# Reading a nanobody interface with glutaredoxin 3

The target is glutaredoxin 3 from Alphaproteobacteria: MQIEIFTGPGCGYCERAKALLTRRGLDFRERDMSDPAVRAEFAERLPRQKAIPQIFIDGAHIGGFEDLEIRLG

The starting binder is a nanobody (VHH): QVQLVQSGGGLVQAGGSLRLSCAASVRLSSIDYMGWYRQAPGKQRELVADISGDGRTNYADSGKGRFTISRDNAKNTVYLQMNRLKPEDTAVYYCHALAFGDKSIWAWGQGTQVTVSS

Structure prediction before any mutation:
Amino acid sequence: MQIEIFTGPGCGYCERAKALLTRRGLDFRERDMSDPAVRAEFAERLPRQKAIPQIFIDGAHIGGFEDLEIRLG
Amino acid sequence: QVQLVQSGGGLVQAGGSLRLSCAASVRLSSIDYMGWYRQAPGKQRELVADISGDGRTNYADSGKGRFTISRDNAKNTVYLQMNRLKPEDTAVYYCHALAFGDKSIWAWGQGTQVTVSS
């Protein structure tokens, strides 16, 4: 299972998402939006999203923290 | 919620200039990054330029040396000055803003068409 999460500084929902993944023993790759290359990739892959975090599982976009909770439920 | 209202754009001859404007519904000091992306038909949205809350600028290679991003805090507005325009600059230009917070916000403007004729 390959998990990728877009995050940013001071993002409480991002920390909650990472804590959930960690509690489930799931590794993930964090993509920090303070990096301009990460912002450009976010805009390219997710042109209609309005919030972070945003999570991908095995290349499929699943959504934000609430969607992750439902998925891992 | 951050709302972005774009103005400027239109039809211009190659070699001409345009200034795009993007007004924010909040003070610019509360926005961490603001700027423009563009999207030509059949292509992905690509970065043009952005400016940080403390004034640091970042330019994509395609417009470097021709485009200048700036901000006016009194008007809550960011500007993109585009000089020496080329037909390949033809695209819809989207203003964006990113504000970090508990649930960080990534906002987009409505889009402004820029058409550069030869």

Numbering runs sequentially along each chain, with no antibody scheme. The structures are computed, and every effect on binding comes from calculation rather than experiment.

On the target, the site runs from G8–Y13, across a nonpolar patch formed by M33, F42 and I52, to the helix bearing P36, R39, A40 and A43 and the following loop, L46–I52. The binder's CDR3 covers much of it, laying L98, F100 and W106 against the patch and making backbone hydrogen bonds through D102, S104 and W106. Binder D50 in CDR2 forms a salt bridge with target R39, while framework residues Y37, Q44 and W108 meet the helix.

## 1. F100→Y, S104→F, I105→G

In CDR3, F100 rests against target G8, P9, M33 and I52, S104 shares a backbone hydrogen bond with target I52, and I105 grazes target K50. Together, the substitutions are a predicted loss for binding relative to the start.

The mutant cannot be placed reliably. An added hydroxyl, extra bulk or a looser backbone could each be responsible.

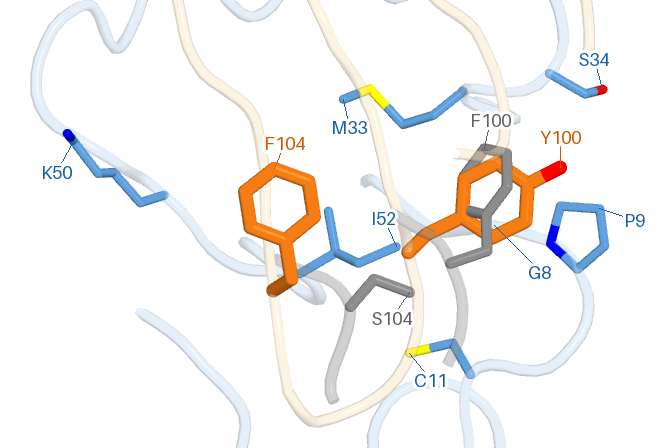
F100→Y and S104→F near target P9, M33 and I52, with old side chains gray, new ones orange and target residues blue. Here and below, any dashes link polar atoms that lie close in one sampled model; the text counts only contacts that most of the models share.

## 2. W106→M

Binder W106 contacts target M33, R39, F42 and K50, and pairs its backbone with that of K50. With methionine in place, the binder is predicted to outperform the start, and this becomes the best design so far.

M106 gives up target R39, picks up A51 and keeps the rest. A slender, flexible chain probably fits beside the target loop more easily than a rigid indole.

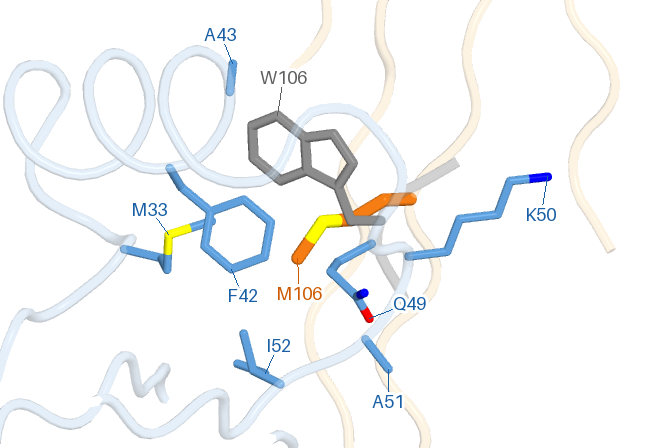
W106→M among target M33, F42, K50 and A51.

## 3. F100→T, G101→Q, M106→D

Binder F100 and M106 both lean on target M33, while G101 brushes target P9, G10 and C11. When all three change, predicted binding worsens sharply, and the W106→M design stays.

No trustworthy pose emerges. Removing an aromatic ring while bringing a carboxylate to a nonpolar patch is plausibly costly, though the effects cannot be separated.

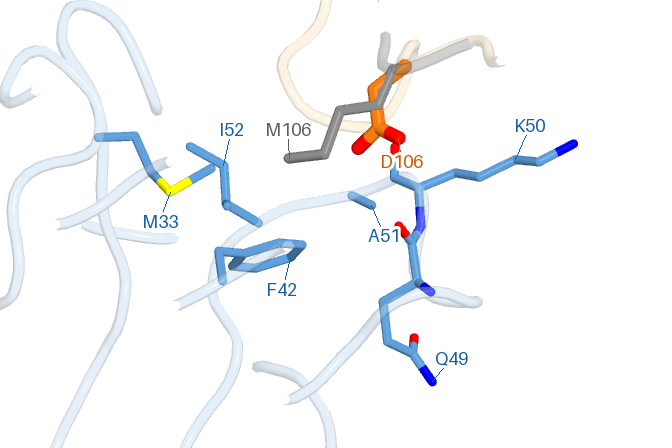
M106→D, laid onto the earlier design's pose, near target M33, F42 and K50.

## 4. L98→I

L98 in CDR3 lies against target M33 and R39. The isoleucine mutant is expected to bind about as well as the best design so far, and leucine is retained.

I98 keeps target R39 but loses M33, while binder M106 gains target I52. These small changes may offset each other.

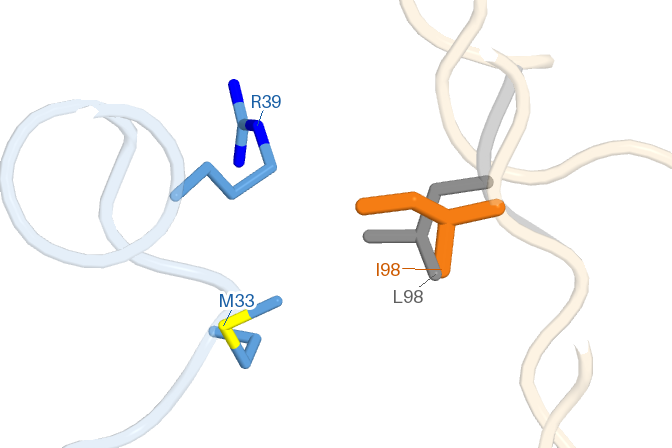
L98→I beside target M33 and R39.

## 5. D50→G, N58→P, L98→A

In CDR2, D50 pairs with target R39 and N58 touches target P36; binder L98 also meets R39, along with M33. The mutant's computed binding falls far below that of the best design so far.

Its placement is uncertain. I suspect that target R39 loses both its countercharge and a nonpolar neighbour, and proline may also distort CDR2.

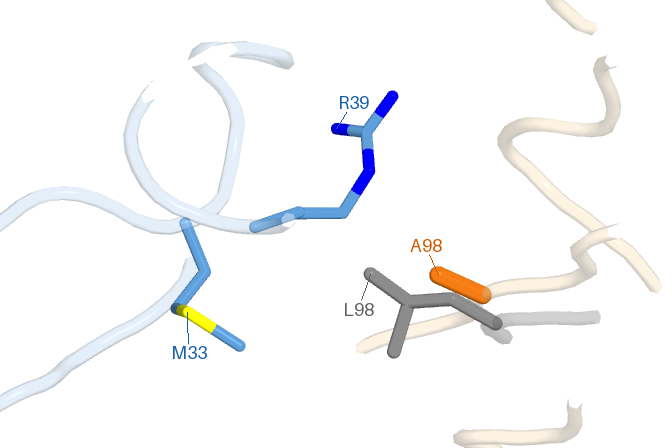
L98→A with target M33 and R39.

## 6. S104→G

In the current CDR3, S104 sits against target I52. Glycine comes out equivalent in predicted binding, so serine stays.

G104 trades that packing for a backbone hydrogen bond with the same residue. This suggests that the main chain can do the work here without the serine hydroxyl.

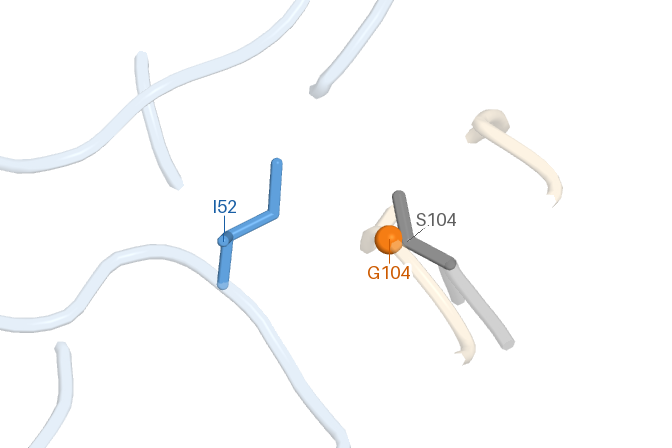
S104→G next to target I52.

## 7. F100→Y, G101→D

Binder F100 covers target G8, P9, M33, S34 and I52, and its neighbour G101 skims target P9–C11. This pair of substitutions is a large predicted loss against the best design so far.

There is no dependable structure to inspect. Burying a hydroxyl could be costly, as could replacing a flexible glycine with a charged residue.

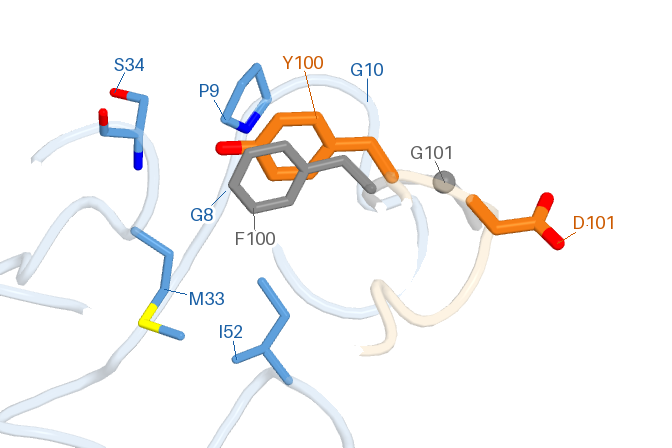
F100→Y and G101→D near target G8, P9, G10 and M33.

## 8. Y33→F, F100→R, D102→N

Y33 in CDR1 touches target S34 and R39 and hydrogen-bonds to the S34 backbone. In CDR3, F100 covers the nonpolar patch and D102 bonds to the backbone of target G10 and G12. With these substitutions in place, the binder is predicted to underperform the best design so far.

F33 keeps its packing without the hydrogen bond, N102 bonds to the backbone of target G12 and Y13, and R100 finds no lasting partner. Losing the phenyl ring at 100 is a plausible cause, but it is not isolated.

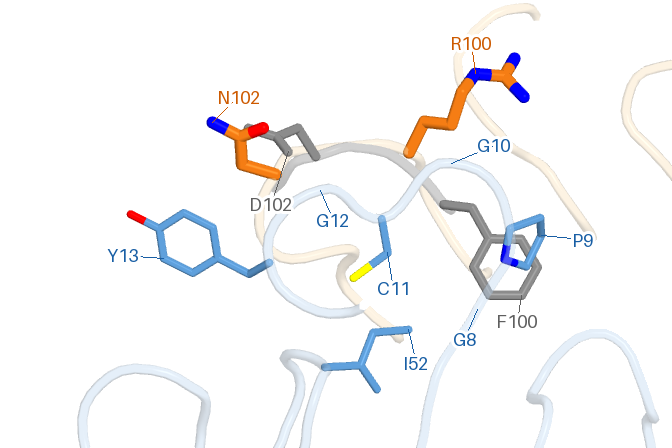
D102→N and F100→R near target G8–Y13 and I52.

## 9. A99→L, M106→F

Binder A99 has no persistent target contact, whereas M106 nestles among target M33, F42, K50 and A51. On changing both, modelled binding worsens relative to the best design so far.

L99 stays unengaged, and F106 loses target A51. Binder F100 also loses target I52, and binder W108 loses target A43, so the added bulk may keep CDR3 from seating closely.

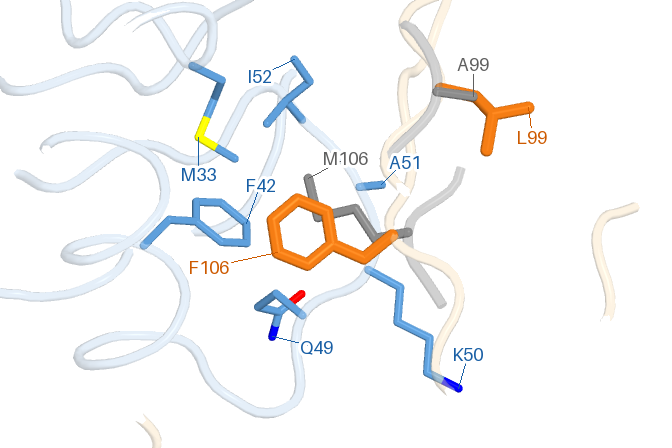
M106→F and A99→L with target M33, F42, K50 and I52.

## 10. D102→H, M106→D

Binder D102 hydrogen-bonds to target G10 and G12, and M106 lies against target M33 and F42. This mutant is expected to bind far worse than the best design so far.

It yields no reliable pose. Both mutants carrying D106 fare very badly, consistent with a penalty for burying charge, although each has other substitutions.

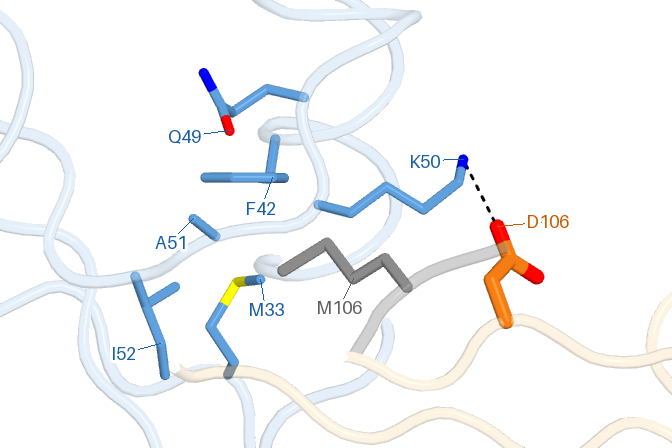
M106→D, superposed on the earlier design's pose, beside target M33, F42 and A51.

## 11. D50→Y, D102→L

Binder D50 supplies the salt bridge to target R39, and D102 holds the target backbone at G10 and G12. Without these aspartates, the binder trails the best design so far in predicted binding.

Y50 touches target P36 instead, and L102 makes no stable contact. Binder Y37 gains hydrogen bonds to target P36 and R39, apparently too little to repay the lost polar interactions.

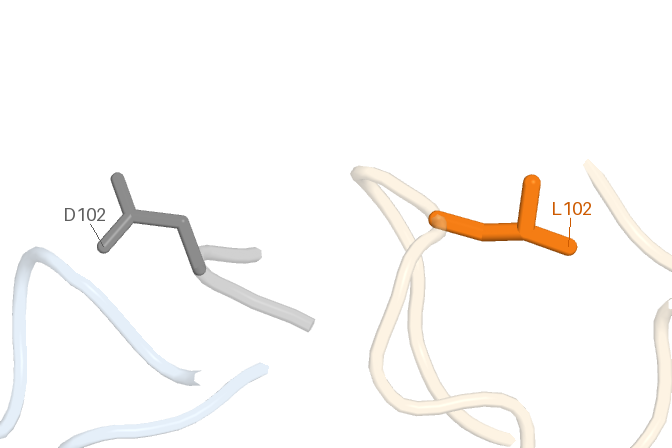
D102→L, with the old binder laid onto the new pose and no target residue close enough to draw.

## 12. Y33→L, F100→G, G101→F

Binder Y33 meets target S34 and R39, F100 spans target P9, M33 and I52, and G101 lies lightly along target P9–C11. Against the best design so far, the prediction is far worse.

The complex is too uncertain to read. The phenyl ring effectively moves one position along CDR3, where it may miss the patch, and leucine cannot make the tyrosine's side-chain hydrogen bond.

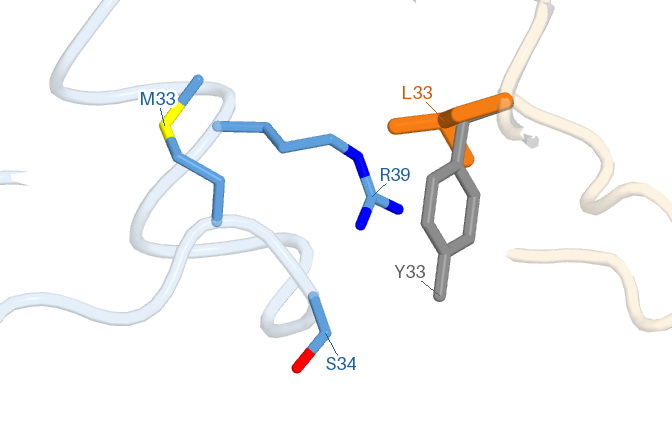
Y33→L, laid onto the earlier design's pose, near target M33, S34 and R39.

## 13. D50→Y, D102→R

These substitutions again replace binder D50, the partner of target R39, and binder D102, the partner of target G10 and G12. They are a large predicted loss against the best design so far.

No convincing pose is found. Only position 102 differs from mutant 11, so arginine seems less tolerable than leucine in this background, perhaps because of its length or charge.

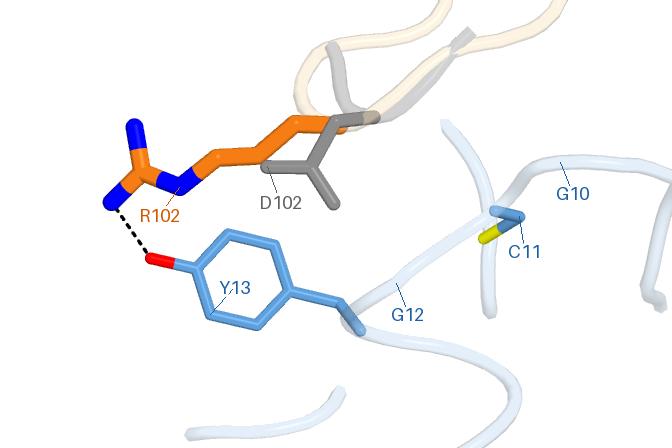
D102→R beside target G10, C11, G12 and Y13.

## 14. F100→L, D102→L

Binder F100 reaches from target G8 and P9 to M33, S34 and I52, with D102 bonded to target G10 and G12. With leucine at both positions, the binder is predicted to underperform the best design so far.

The binder moves on the target, L100 retains only target P9, and L102 is disengaged. Hydrophobicity alone may not replace the broad phenyl face, though the loss of D102 confounds that reading.

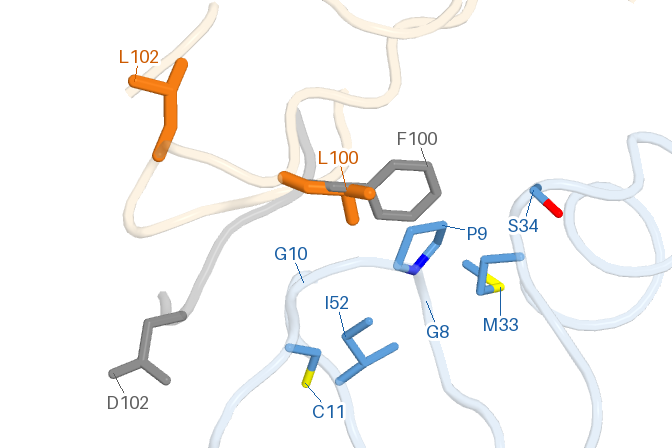
F100→L and D102→L near target P9, G10, M33 and I52.

## 15. S104→R, I105→G

Binder S104 contacts target I52, while I105 only just reaches target K50. After these substitutions, computed binding worsens, leaving W106→M alone as the best design so far.

R104 makes a backbone hydrogen bond with target I52, but binder M106 loses its packing against target M33, K50 and A51. Glycine at 105 may loosen this stretch, or a large residue at 104 may displace it; both ideas also fit mutant 1.

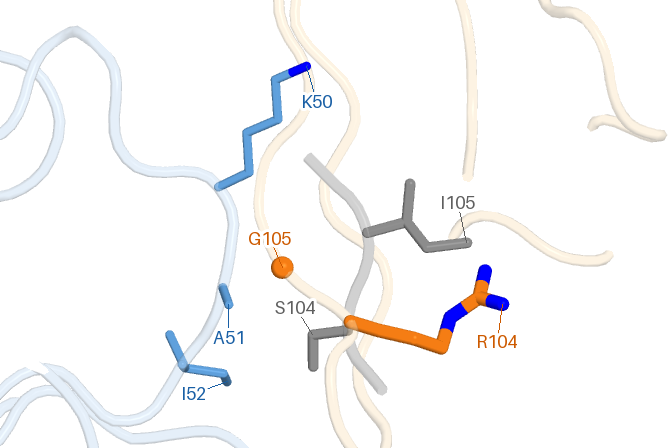
S104→R and I105→G along target K50, A51 and I52.

## 16. L98→R, G101→L

Binder L98 rests on target M33 and R39, and G101 makes glancing contact with target P9–C11. The mutant falls far short of the best design so far in predicted binding.

Its position on the target is unresolved. Arginine at 98 would bring positive charge beside target R39, so repulsion is a reasonable guess, although L101 may contribute.

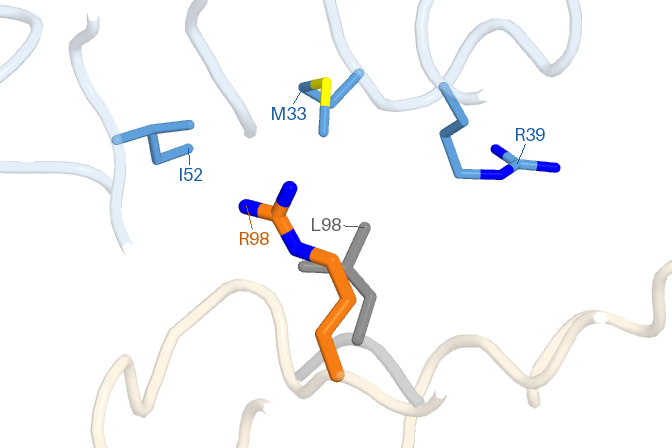
L98→R, laid onto the earlier design's pose, with target M33, R39 and I52.

## 17. N58→H, M106→Q

N58 in CDR2 touches target P36, and M106 in CDR3 contacts target M33, F42, K50 and A51. Compared with the best design so far, predicted binding is better, and both substitutions are carried forward.

H58 stays on target P36. Q106 keeps target F42 and hydrogen-bonds to the backbone of target L46, P47 and Q49. The binder also repositions, with Y33 gaining a hydrogen bond to target R39, L98 leaving target M33 and D102 losing its bond to target G12. A neutral amide probably suits this border between a nonpolar patch and available backbone, but neither substitution is tested alone.

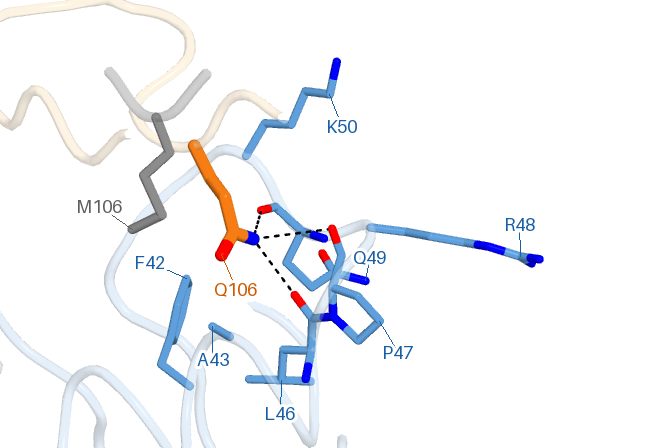
M106→Q among target F42, L46, P47 and Q49.

## 18. A99→L, G101→R, I105→E

In the new pose, binder A99 and G101 lack lasting contacts, while I105 lies against target F42, K50, A51 and I52 and bonds to the K50 backbone. The substitutions are a predicted gain over the best design so far, and all are kept.

L99 grazes target I52, R101 rests on target G10, and E105 only brushes target K50 and I52. Binder S104 gains a backbone hydrogen bond with target I52, as does binder Q106 with target K50. The benefit may come from this realigned backbone pairing, with no single substitution demonstrably responsible.

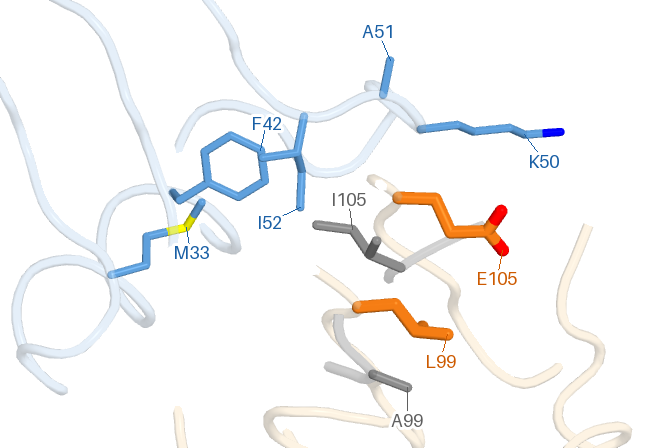
I105→E and A99→L near target F42, K50, A51 and I52.

## The resulting design

The best design overall is mutant 18: QVQLVQSGGGLVQAGGSLRLSCAASVRLSSIDYMGWYRQAPGKQRELVADISGDGRTHYADSGKGRFTISRDNAKNTVYLQMNRLKPEDTAVYYCHALLFRDKSEQAWGQGTQVTVSS

It carries N58→H, A99→L, G101→R, I105→E and W106→Q. It is predicted to bind far better than the start, and its interface is modelled with confidence.

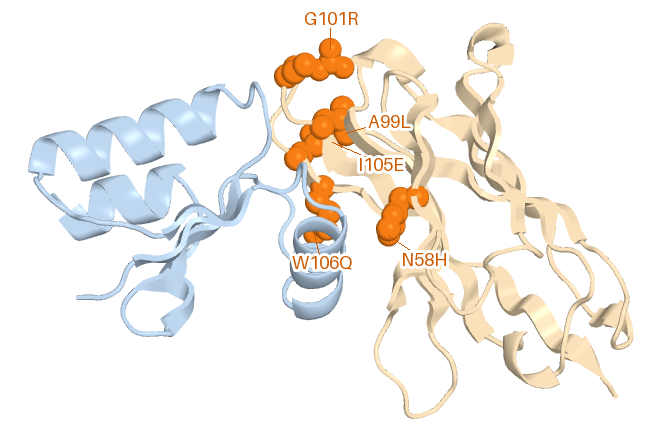
The whole final complex, with the target pale blue, the binder pale orange and side chains that differ from the start as orange spheres.

## What this target wants

The predictions favor phenylalanine at binder position 100, spread over target G8, P9, C11, M33 and I52. Around target R39, they favor binder D50 for the salt bridge, Y33 alongside, and leucine or isoleucine at 98. Every mutant replacing F100 or D50 fares worse, though always with other substitutions present. The same holds for binder D102, which is prudent to keep even though it has no steady contact in the final model. Binder Y37, L47, H58, H96 and W108 complete the cover of the target helix.

At binder position 106, the predictions favor a flexible, uncharged side chain: methionine over tryptophan and, together with H58, a glutamine that reaches the target loop's backbone. Serine or glycine serves at 104, where the main chain can pair with target I52. Charge is accepted at 101 and 105, at least as arginine and glutamate in the final combination.

The choices to avoid, judging mostly from combined substitutions, are aromatic bulk or aspartate at binder position 106, arginine at 98, 100 or 102, and a large residue at 104 paired with glycine at 105.